# A Helical Minibinder Against a Bacteroidota Translational Machinery Protein

The starting design is a 66-residue minibinder that rests its first and third helices against a largely helical surface of a Bacteroidota translational machinery protein.

Target sequence, possibly a single domain: MTPRKKSGVWMDHSMAYLIELASEHTEPTTIESPFTQEVKIESLGKSEHIMHNKQQDLQWVYYKQLGDTIKNYDEVLLFGPSTAKNELANLLKTDHHFDKIKVVIENAEKMTENQMQAFVRDHFSKQ

Starting design: QNDEEKSNRLYNRLLRAFFPSDSPEELEAAHRDFISKVSSETYIQRAREIYYLFLPLVLERERRRQ

Modelled complex:
Amino acid sequence: MTPRKKSGVWMDHSMAYLIELASEHTEPTTIESPFTQEVKIESLGKSEHIMHNKQQDLQWVYYKQLGDTIKNYDEVLLFGPSTAKNELANLLKTDHHFDKIKVVIENAEKMTENQMQAFVRDHFSKQ
Amino acid sequence: QNDEEKSNRLYNRLLRAFFPSDSPEELEAAHRDFISKVSSETYIQRAREIYYLFLPLVLERERRRQ
């Protein structure tokens, strides 16, 4: 039997910060939306209008990356200011790989990395 | 219904079809299954685009298992 792995994910539509309780590290792992990365590169001269349908596709890649990361844990707290966490959670409900993973959602304001760590620790200390 | 509702339905169908794929084999199977159920060239093209967007992700996940 292995210890139960728990993590928090602060996220919006552009960025996610993975915060592990059982790991000791100074910085959370970040996952950035591929669309945000491409906009940074393309700001050098490409039309924003060509990117409209690509925004949706890259949002799917972002959620897929997050889902693949979440599969490594037994329990995950999703928190943040936008609807992104709700959208991701709805996708996870349709995928049987997540049937045994406890996913909890909490609204939260934009916050610092230190605040994210405290938020995650406080959440899991109440268990 | 309206165009936004139809676009949301295609979006949700594609996402539900491809999101659970954990391996290149599962992704290919999901792709074949999706296109076998549709006749629209637009839907077939969108499915192919999503297949290639997800392919690197499932290849990397396969590599991490080894």
């Amino acid at each position: 039997m292995t210890p139960r792995k728990k993590s928090g994910v602060w996220m919006d539509h552009s960025m996610a910060y993975l915060i592990e309780l059982a790991s000791e590290h100074t910085e959370p792992t970040t996952i950035e939306s591929p669309f945000t990365q491409e906009v940074k590169i393309e700001s050098l001269g490409k039309s924003e209008h060509i990117m409209h349908n690509k925004q949706q596709d890259l949002q799917w890649v972002y959620y897929k990356q997050l889902g693949d990361t979440i599969k490594n844990y037994d329990e995950v707290l999703l928190f943040g200011p936008s609807t992104a966490k709700n959208e991701l959670a709805n996708l996870l409900k349709t995928d049987h790989h997540f049937d045994k993973i406890k996913v909890v959602i909490e609204n939260a304001e934009k916050m610092t990395e230190n605040q994210m760590q405290a938020f995650v620790r406080d959440h899991f200390s109440k268990q | 219904q309206n165009d936004e509702e139809k676009s949301n339905r295609l979006y949700n169908r594609l996402l539900r079809a491809f999101f659970p794929s954990d391996s290149p084999e599962e992704l290919e199977a999901a792709h074949r299954d999706f296109i076998s159920k549709v006749s629209s060239e637009t839907y077939i093209q969108r499915a192919r685009e999503i297949y290639y967007l997800f392919l690197p992700l499932v290849l990397e996940r396969e590599r991490r298992r080894q």

From binder helix 1, Tyr11, Leu14 and Leu15 gather around the target's Trp60, while the binder's Phe19 reaches toward target Leu91 and Leu92. The following loop meets target Lys64, Lys71, Asp95 and His97. Binder helix 3 runs along the target from Asp57 to Lys71, with hydrophobic residues in the middle and an arginine at either end.

All structures and binding effects described here are computed, not measured. Each design is made from and compared with the best so far, called the template.

## D22T

Asp22, in the binder's loop, forms a salt bridge with target Lys71 and lies against target His97, sharing a hydrogen bond. It also sits near the target's like-charged Asp68. With threonine here, the design is a poorer predicted binder. No reliable placement emerges, but losing the salt bridge plausibly costs more than easing the repulsion gains.

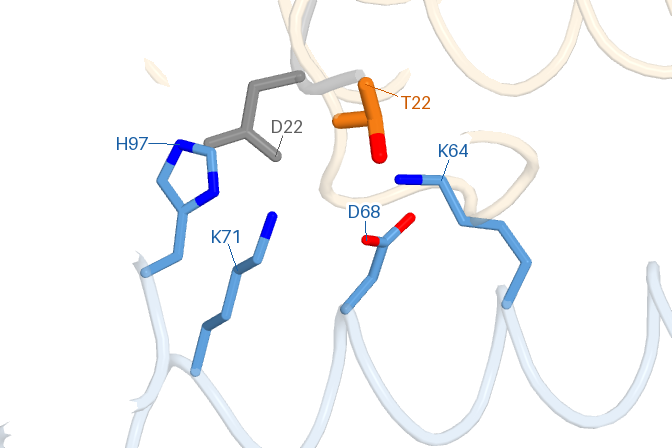
D22T overlaid on the template's pose, with the old side chain gray, the new one orange, and target Lys64, Asp68, Lys71 and His97 blue. Throughout, dashed lines are the polar contacts of just the one model drawn; some don't hold up in repeat predictions, and the text doesn't count them.

## R46Y

On binder helix 3, Arg46 makes a salt bridge to target Asp57. The calculation strongly disfavors tyrosine in its place. The complex is too uncertain for contacts to be read, though a neutral phenol presumably cannot replace the charge pairing.

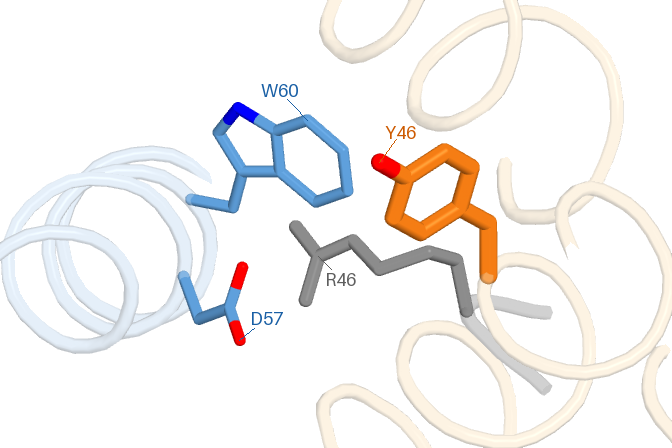
R46Y overlaid on the template's pose, beside target Asp57 and Trp60.

## R61Y

The binder's Arg61 touches target Asp68 and Lys71, bringing its positive charge close to the lysine's. The tyrosine design is much less likely to bind, by the model. Its position on the target is unresolved; arginine's flexibility and its charge beside Asp68 may outweigh the repulsion.

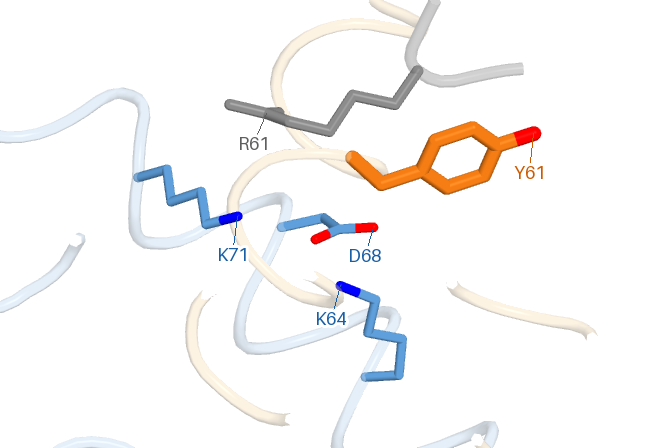
R61Y overlaid on the template's pose, with target Lys64, Asp68 and Lys71.

## F19L

The binder's Phe19 nestles among target Tyr63, Lys64, Leu91, Leu92 and Asp95, with a backbone hydrogen bond to Lys64. Leucine makes a far poorer predicted binder, without a dependable docking arrangement. Although hydrophobic, it probably fills this site less completely than a flat ring.

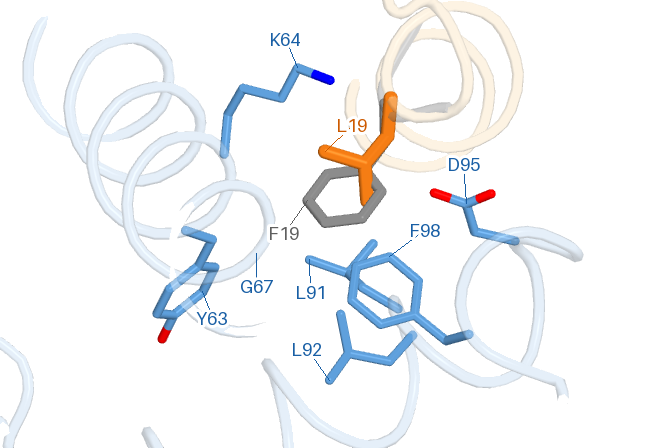
F19L overlaid on the template's pose, among target residues including Tyr63, Lys64, Leu91 and Leu92.

## L57V

Leu57, on binder helix 3, contacts target Val61, Lys64 and Gln65. Shortening it to valine is favored by the calculation. Valine keeps the contacts with Lys64 and Gln65 but gives up Val61. That loss does not itself explain the gain, though a compact side chain may let the helices settle together more comfortably. This design becomes the template.

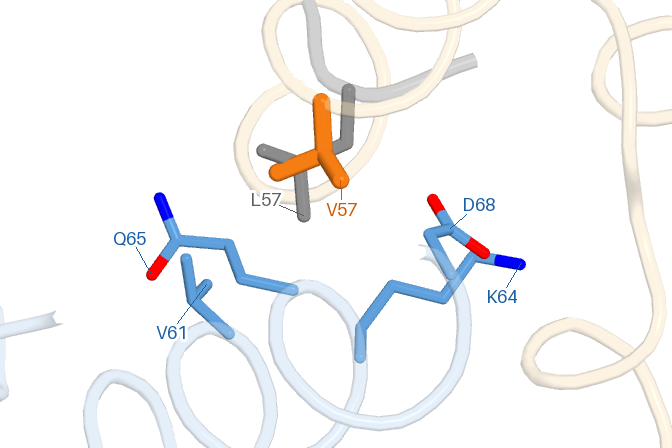
L57V beside target Val61, Lys64, Gln65 and Asp68.

## L14F

The binder's Leu14 leans against target Trp60. Phenylalanine here leaves the design much less likely to bind, by the model. No trustworthy complex is found, and the larger, rigid ring may crowd either the tryptophan or the binder's own helices.

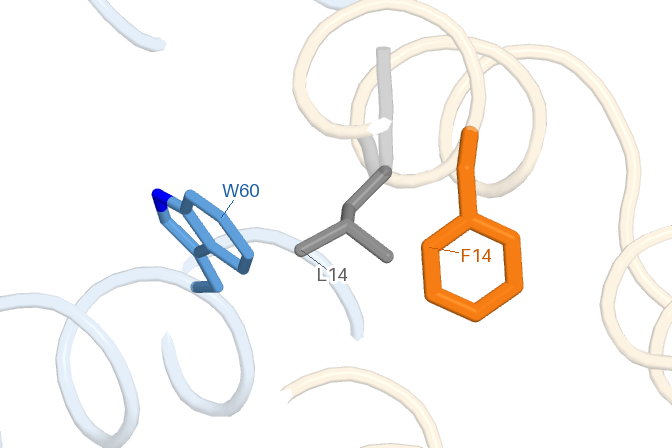
L14F overlaid on the template's pose, next to target Trp60.

## L53H

Leu53 of binder helix 3 lies against target Asp57 and Val61. The mutation to histidine is heavily disfavored by the calculation. Its contacts cannot be assigned, but a polar ring is probably a poor substitute for leucine against the nonpolar valine.

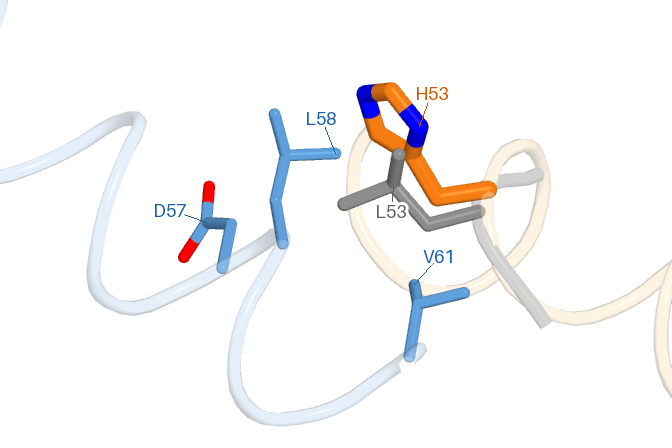
L53H overlaid on the template's pose, with target Asp57, Leu58 and Val61.

## R13E

Arg13, on binder helix 1, has no persistent contact with the target. Reversing its charge with glutamate gives a much better predicted binder.

Glu13 makes no lasting contact either, but the binder shifts. Its Tyr11 stops resting on target Trp60 and now touches and hydrogen-bonds to target Asp57, while its Phe19 gains contact with Trp60. Binder Leu15 leaves target Leu91, and binder Asp22 moves clear of the like-charged target Asp68.

The effect appears indirect. One possibility is that glutamate steadies helix 1 by pairing with the binder's Arg9 and Arg16, each about a turn away. The template now carries R13E/L57V.

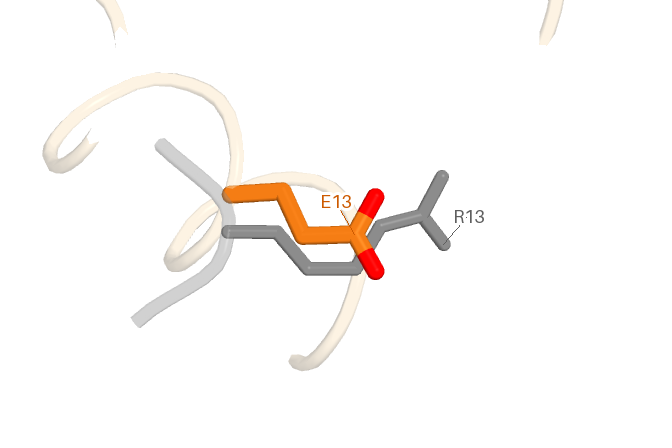
R13E, with no target residue near enough to be drawn.

## L15H

In this template, binder Leu15 contacts target Trp60. The calculation strongly disfavors histidine here. Histidine still touches Trp60 and adds a hydrogen bond to target Asp57, while binder Phe19 trades target Trp60 for Asp95. The new bond apparently cannot repay the cost of putting a polar group against the tryptophan.

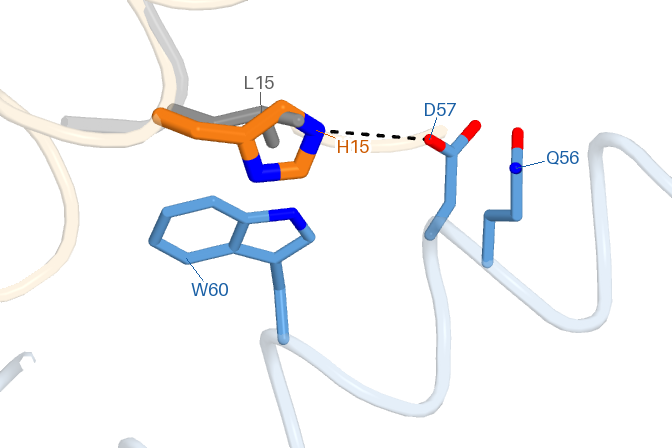
L15H with target Gln56, Asp57 and Trp60.

## L15E

The same binder leucine, beside target Trp60, next becomes glutamate. The result is a far poorer predicted binder whose placement is uncertain. As with histidine, lost hydrophobic contact is a likely cause, perhaps compounded by repulsion from target Asp57.

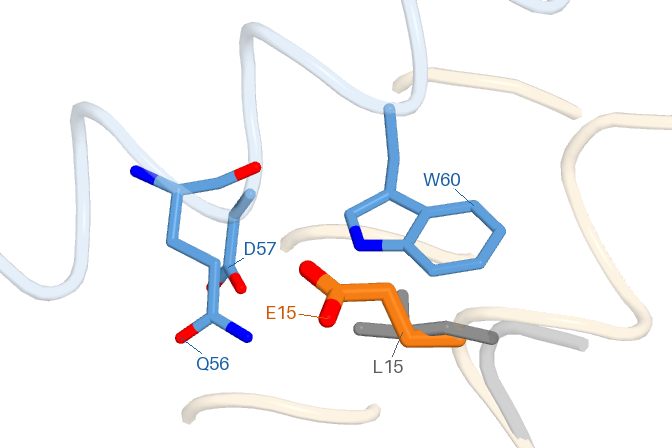
L15E overlaid on the template's pose, near target Gln56, Asp57 and Trp60.

## N12Q

Asn12 of binder helix 1 has no regular partner on the target. With glutamine, the design is about as likely to bind as the template, by the model. The longer amide just grazes target Gln56, and binder Phe19 picks up target Asp95, but these contacts seem too marginal to matter. The mutation is not retained.

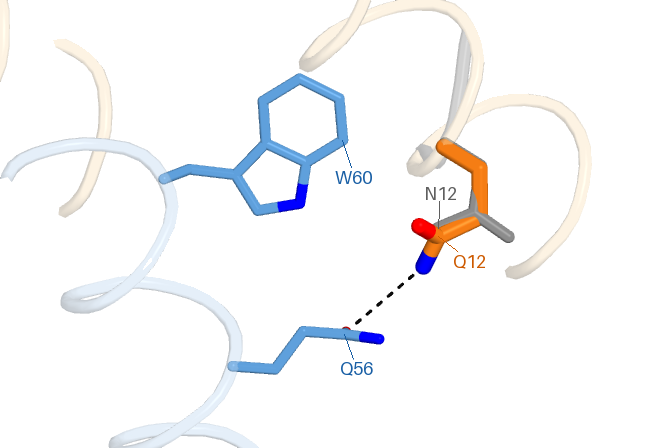
N12Q near target Gln56 and Trp60.

## N8D

A turn earlier, the binder's Asn8 also lacks a sustained target contact. Aspartate is neither favored nor disfavored by the calculation. It too stays clear of the target, which probably explains the indifference, and the template keeps asparagine.

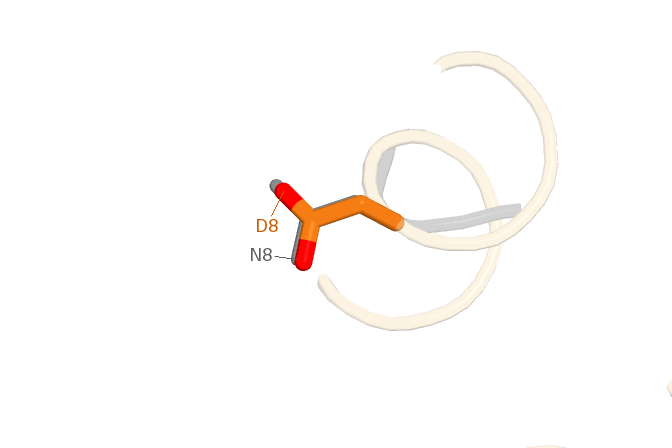
N8D, with no target residue within drawing distance.

## F19W

Binder Phe19 now sits among target Trp60, Tyr63, Lys64, Leu91 and Leu92, with its backbone still hydrogen-bonded to Lys64. Tryptophan makes the design less likely to bind, by the model. It preserves all these interactions and also reaches target Asp95 and Phe98, so the contacts alone do not explain the decline. The bulkier ring may fit only with strain.

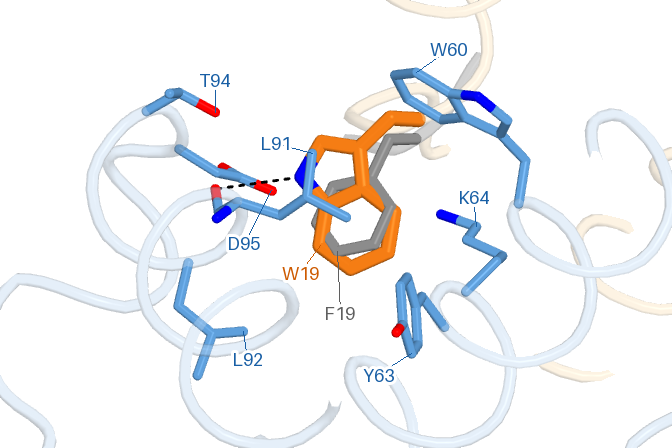
F19W among target residues including Trp60, Tyr63, Lys64, Leu91, Leu92 and Asp95.

## R46N

The binder's Arg46 touches target Asn53 and maintains its salt bridge to target Asp57. Asparagine yields a much poorer predicted binder. The short, neutral side chain holds no lasting contact with the target. Together with the tyrosine result, this suggests that the position needs a positive charge with long reach.

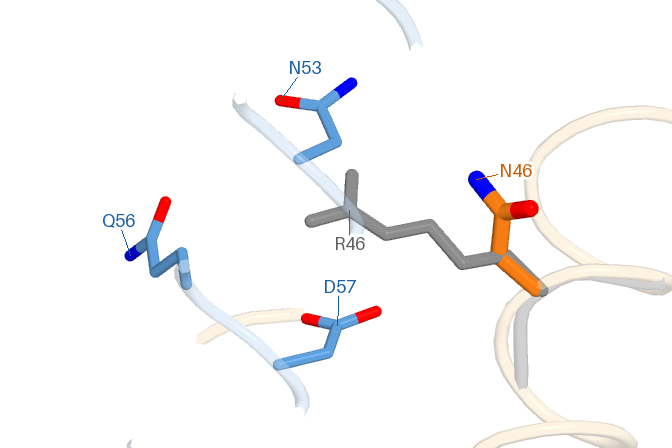
R46N with target Asn53, Gln56 and Asp57.

## F19Y

This mutation adds a hydroxyl to binder Phe19, in the pocket lined by target Trp60, Tyr63, Lys64, Leu91 and Leu92. It is strongly disfavored by the calculation, which settles on no reliable complex. The hydroxyl may lack room or a hydrogen-bonding partner.

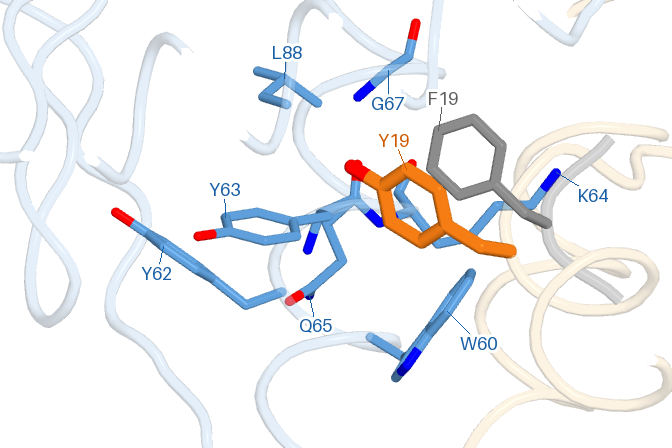
F19Y overlaid on the template's pose, with target residues including Trp60, Tyr63, Lys64 and Leu88.

## D22Y

Binder Asp22 still pairs with target Lys71 and hydrogen-bonds to target His97. By the model, a tyrosine here makes the design far less likely to bind. Its geometry remains undetermined. Like threonine, tyrosine removes the negative charge, and its bulk may also disturb the loop.

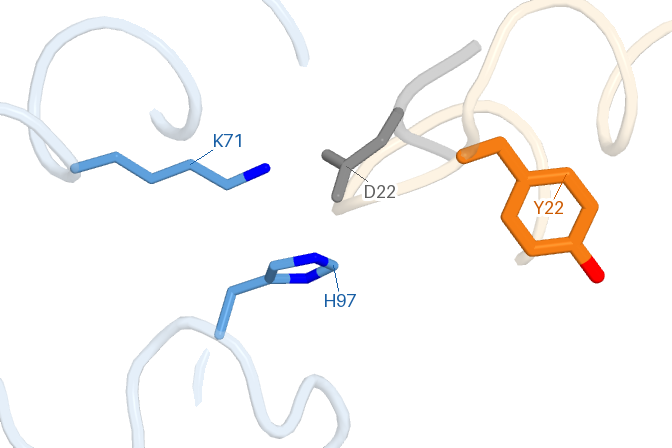
D22Y overlaid on the template's pose, beside target Lys71 and His97.

## F19L on the R13E/L57V template

Leucine again replaces binder Phe19, whose ring now touches target Trp60 as well as Tyr63, Lys64, Leu91 and Leu92. The design is a much poorer predicted binder. Leucine retains Trp60, Lys64, Leu91 and the backbone hydrogen bond, but loses Tyr63 and Leu92, supporting the idea that it underfills the pocket.

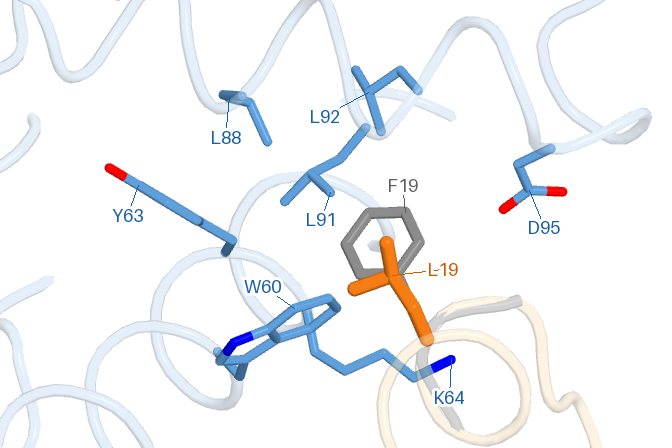
F19L among target residues including Trp60, Tyr63, Lys64, Leu91 and Leu92.

## F19H

Histidine puts a different ring in place of binder Phe19, between target Trp60, Tyr63, Lys64, Leu91 and Leu92. The calculation disfavors it by a wide margin and offers no credible placement. Aromatic character alone seems insufficient, since imidazole is smaller and more polar than a phenyl ring.

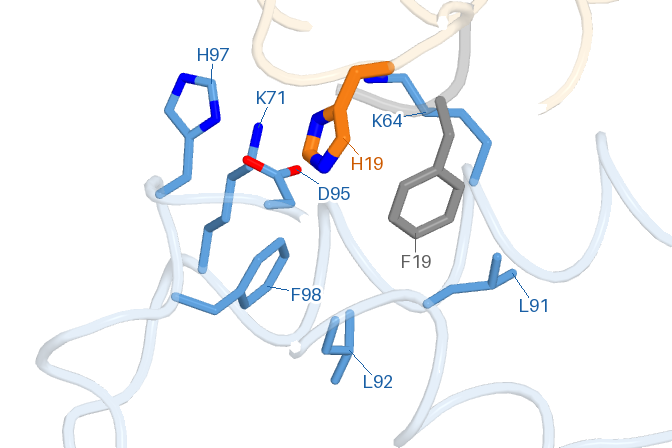
F19H overlaid on the template's pose, with target residues including Lys64, Leu91, Leu92 and Asp95.

## The final design

The best design overall is R13E/L57V, a far better predicted binder than the starting design, with a confidently modelled interface.

Final sequence: QNDEEKSNRLYNELLRAFFPSDSPEELEAAHRDFISKVSSETYIQRAREIYYLFLPVVLERERRRQ

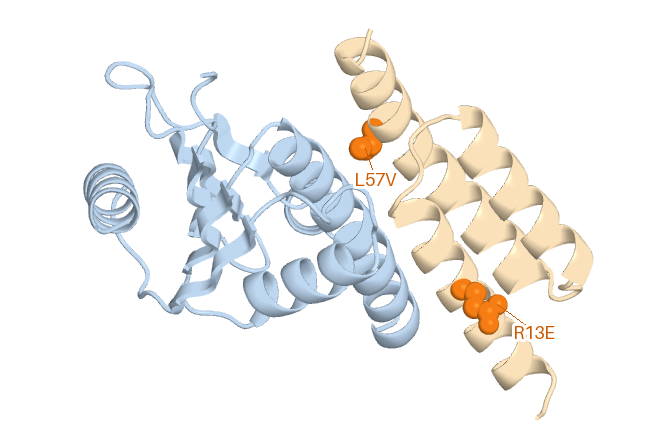
The whole final complex, with the target pale blue, the binder pale orange, and the R13E/L57V side chains as orange spheres.

## What this target wants from a binder

The predictions favor a closely fitted hydrophobic center flanked by charge pairs. Binder position 19 calls for phenylalanine against target Trp60, Tyr63, Lys64, Leu91 and Leu92; the smaller, larger and more polar replacements tried are all disfavored. At the flanks, binder Arg46 pairs with target Asp57, and binder Asp22 engages target Lys71 and His97. Binder Arg61, beside target Asp68 and Lys71, is preferred to tyrosine.

Elsewhere the calculation favors modest aliphatic side chains: binder Leu15 against target Trp60, binder Leu53 against target Leu58 in the final complex, and binder Val57 against target Lys64 and Gln65. The binder's Tyr11, Pro20, Ser21, Ile50 and Phe54 also line the interface, although their preferences are untested. Away from direct contact, glutamate is strongly favored over arginine at binder position 13, while the mutations at 8 and 12 make little difference.

The predictions argue against removing the salt-bridging charges, placing polar groups at binder positions 15 or 53, enlarging the binder's Leu14 to phenylalanine, or altering its Phe19 ring, even when the replacement touches more of the target.